The starting design is a nanobody (VHH) set against a chemokine interleukin-8-like domain-containing protein from Otophysi.

Target sequence: MSTAAAALLLFTAVFWGKTEAFSDDALDCCLSTSGQLVPRHIVVSYMVQSQDTGCSLSATVFITRKGKRLCSPPPEHKAYPWVAKLIAHLEKLQEKQHNKRQ

Starting design: EVQLVESGGGLVQPGGSLRLSCAASGFTLNSDVIIGWVRRAPGKGEELVAYLIGNGAFTDYADSVKGRFTISADISKNTAYLQMNSLRVEDTAVYYCAKFDFPGGLTNLHWGQGTLVTVSS

This is the structural model for those sequences.
Amino acid sequence: MSTAAAALLLFTAVFWGKTEAFSDDALDCCLSTSGQLVPRHIVVSYMVQSQDTGCSLSATVFITRKGKRLCSPPPEHKAYPWVAKLIAHLEKLQEKQHNKRQ
Amino acid sequence: EVQLVESGGGLVQPGGSLRLSCAASGFTLNSDVIIGWVRRAPGKGEELVAYLIGNGAFTDYADSVKGRFTISADISKNTAYLQMNSLRVEDTAVYYCAKFDFPGGLTNLHWGQGTLVTVSS
């Protein structure tokens, strides 16, 4: 019984586990959005999803102070200009934190 | 079940003051509640002008109203207030009291019927 055979079996099991984790990406994507306003102080960070990031819907995901994910329209959506403004606010806060560290 | 009833709107001259009230029912103003004032001006979108979190431990304002508007709450009356000072013509709008909920990660505002504020000489 060789060490190479045991390593191969463990490697295969790791791949199957990662394949199951791969399917969870669809559960992490916003499947719909709300165009209603989000108060800026409950939000600490954001990310943008699109087909380029592996999601079928373009959206902005705001992350709240309590760790909740809020699904909002993408920043380029002309009907919801508040989204881009909130993103700009968050970017400015991140820049201030970076400057303080220097 | 959630109901918000605004009052206190009216006609006022530039430089004047108004106090808006929002009587809440179906929930209690407590440490987890987010309630605020959204205005809709003619031909413009919605603007969140002020909100508070909890019993007023945290408040925030749009830049356009900072220093002129003050949001507060009276927990014993289950009522939120917007004190509007130094009013300008551009503050003319329908003002809505709104409670913020996030069911399933989707923002859902519970709205009142709104109260009209007109600033005109």
């Amino acid at each position: 019984m060789s060490t190479a055979a045991a390593a191969l079996l463990l490697f295969t099991a790791v791949f199957w586990g990662k394949t199951e984790a791969f399917s969870d990406d669809a559960l992490d994507c916003c499947l719909s959005t709300s165009g209603q306003l989000v108060p800026r102080h409950i939000v600490v960070s954001y990310m943008v999803q699109s087909q380029d990031t592996g999601c079928s819907l373009s959206a902005t995901v705001f992350i709240t102070r309590k760790g909740k994910r809020l699904c909002s329209p993408p920043p380029e959506h002309k009907a919801y200009p508040w989204v881009a403004k909130l993103i700009a606010h968050l970017e400015k806060l991140q820049e201030k934190q970076h400057n303080k560290r220097q | 079940e959630v109901q918000l009833v605004e009052s206190g709107g009216g006609l006022v001259q530039p430089g004047g003051s108004l106090r808006l009230s929002c009587a809440a029912s179906g929930f209690t103003l407590n440490s987890d509640v987010i309630i605020g004032w959204v205005r809709r001006a003619p031909g413009k979108g919605e603007e969140l002008v002020a909100y508070l979190i909890g019993n007023g431990a945290f408040t925030d304002y749009a830049d356009s109203v900072k220093g002129r508007f003050t949001i507060s709450a009276d927990i014993s009356k289950n009522t939120a207030y917007l004190q509007m000072n130094s009013l300008r013509v551009e503050d003319t709008a329908v003002y809505y009291c709104a409670k913020f909920d996030f069911p399933g990660g989707l923002t859902n505002l519970h709205w009142g019927q709104g109260t009209l504020v007109t600033v005109s000489s």

Numbering runs sequentially along each chain, not by an antibody scheme. All structures and binding effects here are computed, not measured.

The binder's CDR3 loop lies along the target's Thr33 to Pro39 stretch, reaches target Ile42 and Leu70, and pairs backbones with target Cys71. In CDR1, binder Asp32 forms a salt bridge with target Lys66, and binder Ile34 rests against target Ile42. In CDR2, binder Tyr51 and Phe58 meet target His41, while binder Asp60 pairs with target Arg40. From the binder's framework, Val38 and Leu48 touch target Leu37 and Pro39 respectively.

Each round edits the running best, initially this design.

## Round 1: F100W

Does binding rise after F100W in CDR3?

Prediction: Yes, it rises. Binder Trp100 keeps the phenylalanine's contact with target Pro39 and adds a hydrogen bond to the backbone of target Leu37. The indole NH, a donor that phenylalanine lacks, probably helps. Binder Thr107 also gains contact with target Val38. F100W is carried forward.

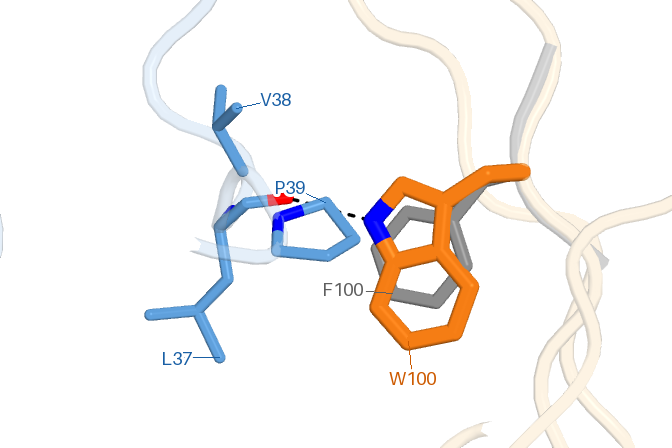
F100W beside target Leu37, Val38 and Pro39, with the old side chain gray, the new one orange and the target's residues blue. These views use one predicted model apiece and draw its polar contacts as dashes; the discussion ignores those that don't recur across predictions.

## Round 2: T107S

Should T107S in CDR3 be considered a gain-of-binding edit?

Prediction: No, it loses binding. Binder Ser107 keeps the contacts with target Ser34 and Gln36 and adds hydrogen bonds to the target backbone at Gln36 and Leu37, but gives up target Val38. Threonine's methyl packing may be worth more than those bonds. Thr107 stays.

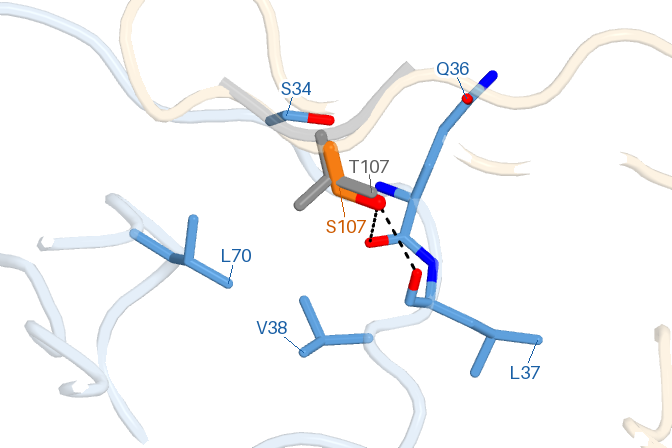
T107S with target Ser34, Gln36, Leu37 and Val38.

## Round 3: T107V

Following T107V, how does the binder compare with the running best?

Prediction: It binds far worse. Binder Val107 holds target Ser34 and Gln36 but also loses target Val38. Valine has threonine's shape without its hydroxyl, which suggests that this site needs hydroxyl and methyl together. The edit is dropped.

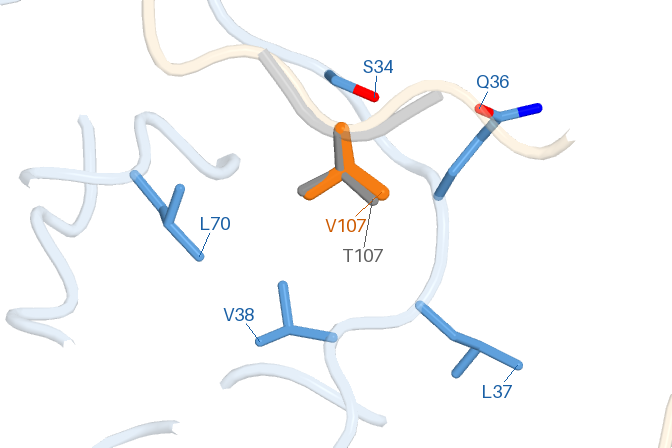
T107V with target Ser34, Gln36 and Val38.

## Round 4: L29F

Does binding rise after L29F in CDR1?

Prediction: No, it falls sharply. Binder Leu29 has no lasting contact with the target, and the variant cannot be placed reliably, so contacts offer no explanation. The larger ring might disturb the loop's own fold. Leu29 stays.

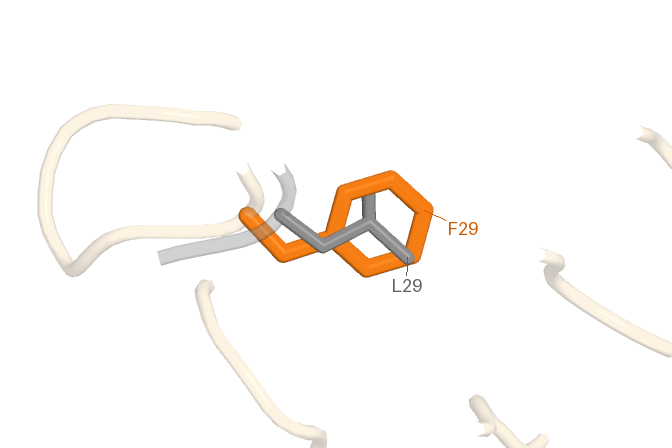
L29F laid onto the earlier design's pose, with no target residue close enough to draw.

## Round 5: N108D and L109V

Do N108D and L109V in CDR3 make a gain-of-binding variant?

Prediction: No, it loses heavily. Binder Asn108 only grazes target Gln36, whereas binder Leu109 lies against it and hydrogen-bonds to it through the backbone. The variant finds no dependable binding position, and either the added charge or the shorter side chain could be responsible. Neither is kept.

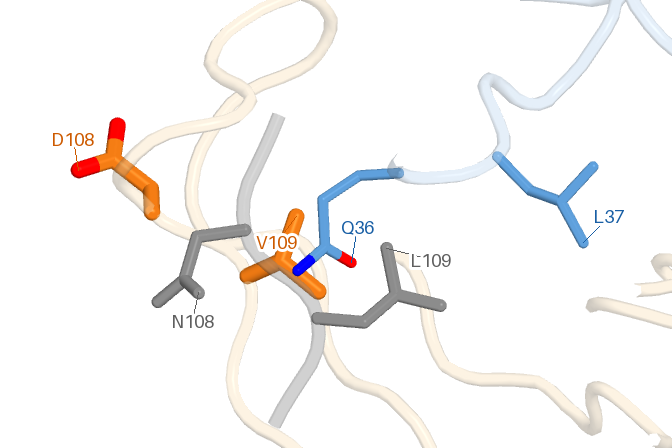
N108D and L109V near target Gln36 and Leu37.

## Round 6: Y51L

Following Y51L in CDR2, how does binding compare with the running best?

Prediction: It is worse. Binder Tyr51 lies against target Pro39 and His41 and hydrogen-bonds to the latter's backbone. Leucine retains only the Pro39 contact, perhaps remaining bulky beside the target backbone with no polar group to offer it. The edit is dropped.

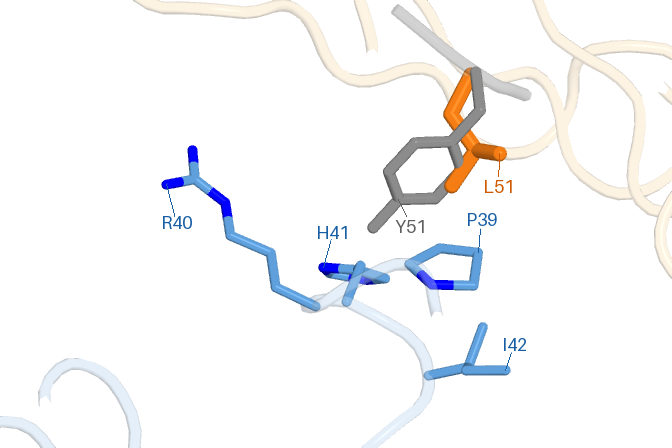
Y51L with target Pro39, Arg40, His41 and Ile42.

## Round 7: G105Y and L106F

Does binding rise after G105Y and L106F in CDR3?

Prediction: No, it falls steeply. Binder position 105 trades its backbone hydrogen bond with target Cys71 for contact with target Arg69. Binder position 106 leaves target Thr33 and Ser34 and merely brushes target Leu70, while binder Leu109 loses its bond to target Gln36. The added bulk seems to displace the loop, though neither edit is isolated. Both are dropped.

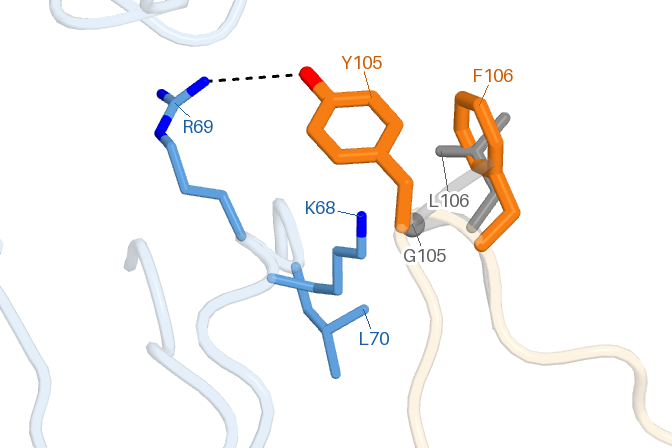
G105Y and L106F near target Lys68, Arg69 and Leu70, with the old binder laid onto the new pose.

## Round 8: N108H

Should N108H count as a gain-of-binding edit?

Prediction: No, binding is about neutral. Like asparagine, binder His108 hardly reaches target Gln36, so it probably contributes little directly. The running best is unchanged.

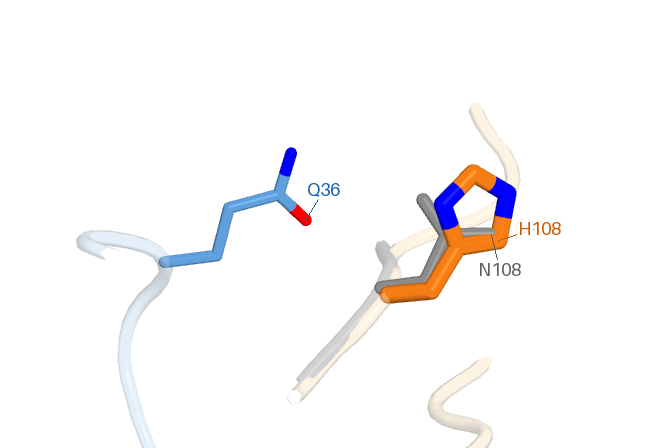
N108H beside target Gln36.

## Round 9: N108H and L109I

Following N108H with L109I, how does the binder compare with the running best?

Prediction: It binds better. Both positions meet target Gln36 as before, but binder Leu48 and Trp100 now close against target Leu37. Since N108H alone is neutral, the gain likely comes from isoleucine or the combination, perhaps because branching near the backbone reseats the loop. Both edits are carried forward.

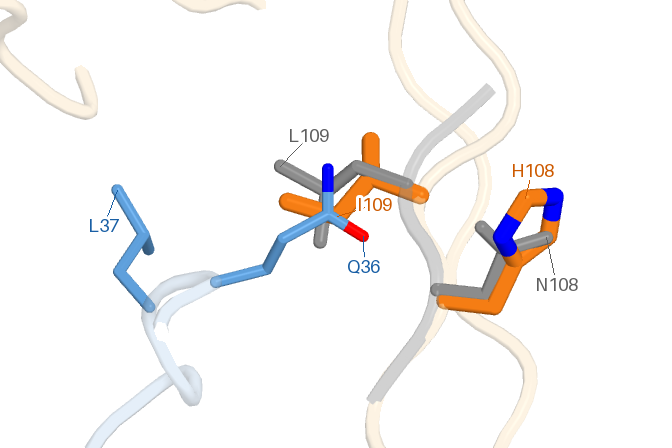
N108H and L109I near target Gln36 and Leu37.

## Round 10: F102L and G105R

Does binding rise after F102L and G105R in CDR3?

Prediction: No, it falls a long way. Binder Leu102 keeps target Ile42 and Leu70 but loses the ring's contact with target Lys68. Binder Arg105 forfeits the backbone bond to target Cys71 and brings positive charge near target Arg69. Repulsion and poorer fit may both contribute. Neither edit is kept.

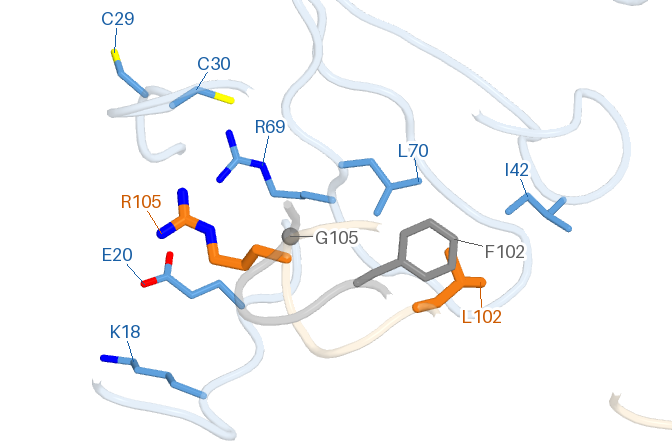
F102L and G105R with target residues including Ile42, Arg69 and Leu70.

## Round 11: I109M

Is I109M a gain-of-binding edit?

Prediction: No, it loses binding. Binder Met109 preserves the contacts with target Gln36, but binder Leu48 and Trp100 come away from target Leu37. This supports the idea that isoleucine helps indirectly, by positioning other residues. Ile109 stays.

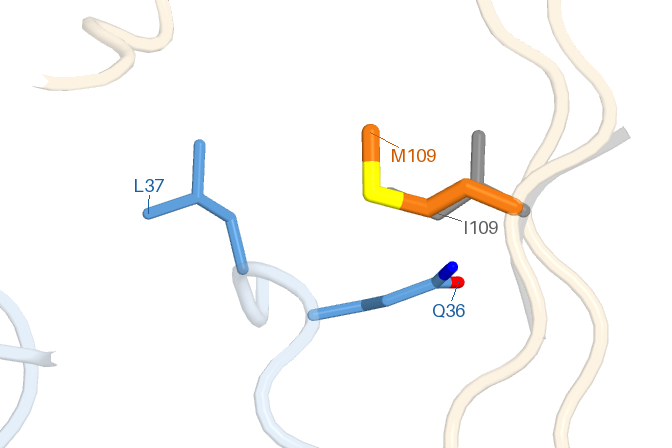
I109M beside target Gln36 and Leu37.

## Round 12: W100R and G105N

Following W100R and G105N, how does binding compare with the running best?

Prediction: It is far worse. Binder Trp100 normally covers target Leu37 and Pro39, and binder Gly105 bonds to target Cys71, but no trustworthy complex emerges for the variant. Arginine may suit the nonpolar patch poorly, and asparagine may crowd the backbone pairing. Both are dropped.

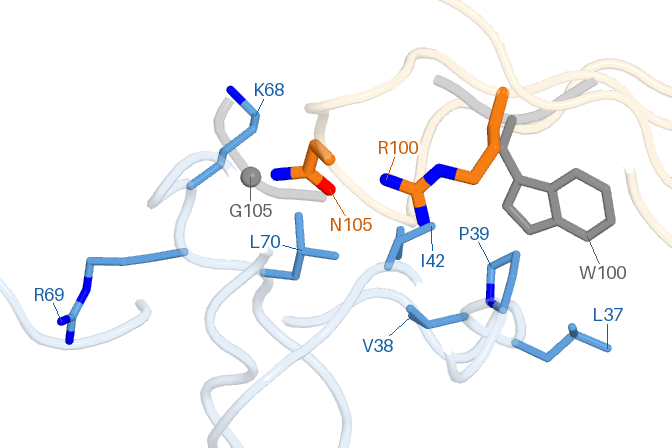
W100R and G105N laid onto the earlier design's pose, near target Leu37, Pro39, Arg69 and Leu70.

## Round 13: Y51S

Does binding rise after Y51S in CDR2?

Prediction: Yes, it rises. Binder Ser51 only skims target Pro39 and His41, without tyrosine's hydrogen bond, and binder Phe58 also leaves that histidine. Binder Asp60, however, now nestles against target Arg40. The contacts explain the gain poorly, but a small polar residue may allow a resettling that leucine does not. Y51S is carried forward.

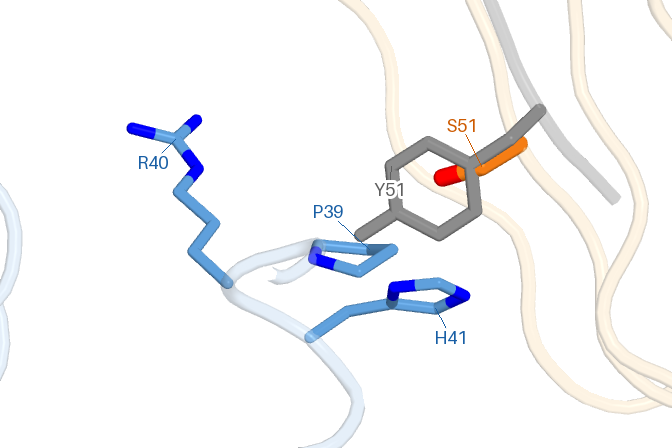
Y51S with target Pro39, Arg40 and His41.

## Round 14: D32Y and F102I

Do D32Y in CDR1 and F102I in CDR3 make a gain-of-binding variant?

Prediction: No, the loss is large. Uncharged binder Tyr32 cannot keep the salt bridge with target Lys66. Binder Ile102 retains target Leu70 but loses target Ile42 and Lys68. Either loss could matter, and a new salt bridge from binder Asp63 to target Arg40 apparently fails to compensate. Neither edit is kept.

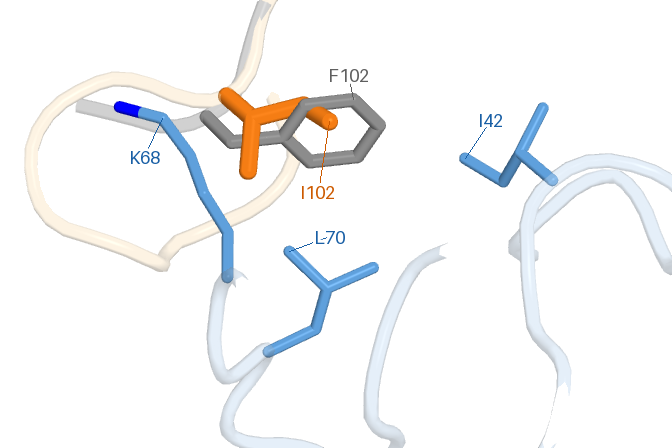
F102I with target Ile42, Lys68 and Leu70.

## Round 15: I34D and I53Y

Following I34D in CDR1 and I53Y in CDR2, how does the binder compare with the running best?

Prediction: It binds worse. Both binder isoleucines rest on target Ile42, with Ile53 also meeting target His41. Binder Asp34 scarcely reaches target Ile42, and binder Tyr53 instead touches and hydrogen-bonds to target Lys66. Uncovering the nonpolar Ile42 is a plausible cost. Both isoleucines stay.

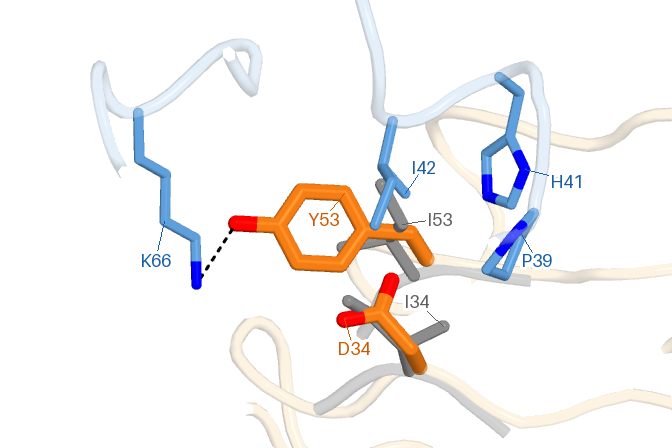
I34D and I53Y with target Pro39, His41, Ile42 and Lys66.

## Round 16: T107V

Does binding rise when T107V is made on the present running best?

Prediction: No, it falls, though less steeply than in round 3. Binder Val107 again keeps target Ser34 and Gln36 while losing target Val38. The preference for threonine appears to survive the intervening edits, and Thr107 stays.

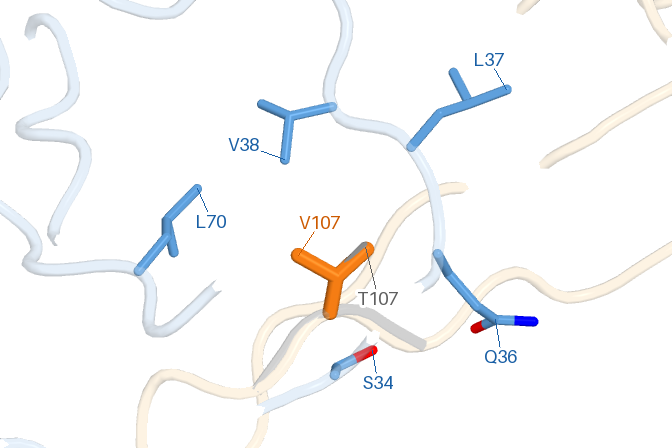
T107V beside target Ser34, Gln36 and Val38.

## Round 17: G105L and T107F

Should G105L with T107F be considered a gain-of-binding variant?

Prediction: No, it loses heavily. Binder Gly105 bonds to target Cys71, and binder Thr107 fits against target Ser34, Gln36 and Val38. With both enlarged, the binder's placement is uncertain, so crowding is only a likely explanation. Both edits are dropped.

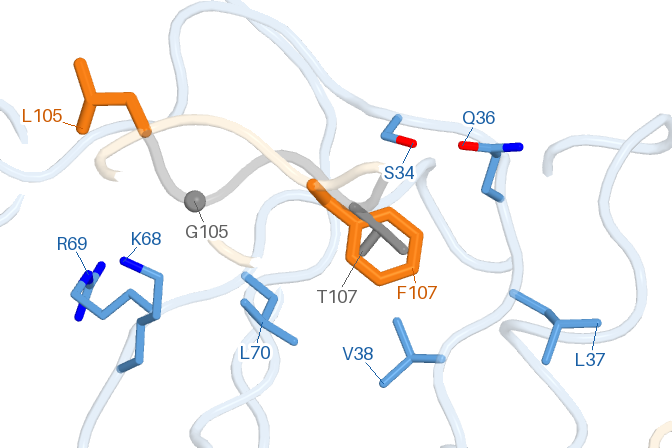
G105L and T107F laid onto the earlier design's pose, near target Ser34, Gln36, Val38 and Arg69.

## Round 18: I109K

Following I109K, how does binding compare with the running best?

Prediction: It is far worse. Binder Ile109 sits against target Gln36 and bonds to it through the backbone, whereas the lysine variant settles into no convincing arrangement. A flexible, charged side chain may be unable to brace the loop. Ile109 stays.

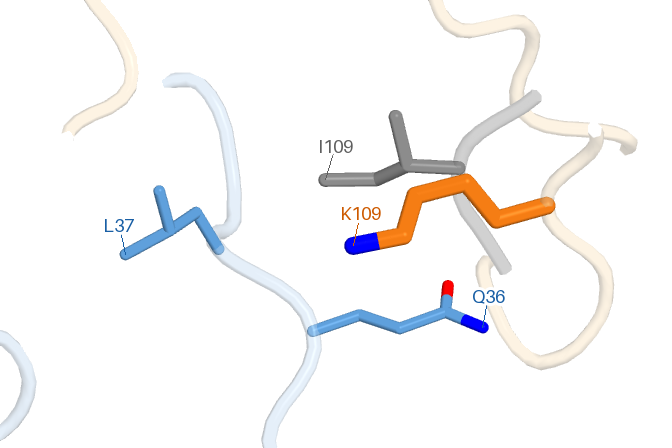
I109K near target Gln36 and Leu37.

## The overall best

The best design comes from round 13 and carries Y51S, F100W, N108H and L109I. It is predicted to bind far better than the starting design, and its interface is modelled with confidence.

Final sequence: EVQLVESGGGLVQPGGSLRLSCAASGFTLNSDVIIGWVRRAPGKGEELVASLIGNGAFTDYADSVKGRFTISADISKNTAYLQMNSLRVEDTAVYYCAKWDFPGGLTHIHWGQGTLVTVSS

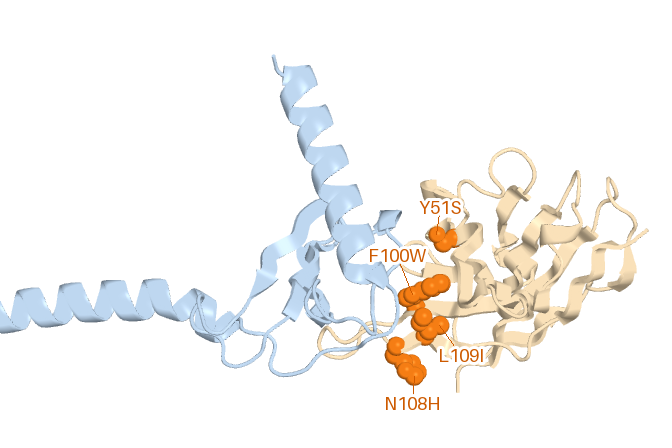
The whole final complex, with the target pale blue, the binder pale orange and the side chains that differ from the start as orange spheres.

## What this target wants

The predictions favor a CDR3 that combines backbone hydrogen bonds with close packing. Binder position 100 does best with tryptophan, which covers target Leu37 and Pro39 while offering a hydrogen bond. Position 107 prefers threonine, small and partly polar, against target Gln36 and Val38. Position 109 prefers compact, nonpolar isoleucine, while 108 accepts asparagine or histidine. In CDR2, position 51 favors a small serine, despite its sparser contacts.

They also favor keeping binder Gly105 for the backbone pairing with target Cys71, along with the binder's aromatic Phe102 and nonpolar Leu106, Ile34 and Ile53. Acidic binder residues at 32 and 60 complement target Lys66 and Arg40. These preferences are less certain, because position 60 is never edited and the others change only in pairs.

The modelled losses argue against bulk at binder positions 105 to 107, positive charge near target Arg69, charged replacements for nonpolar interface residues, and phenylalanine at binder position 29, even though that site lies away from the target.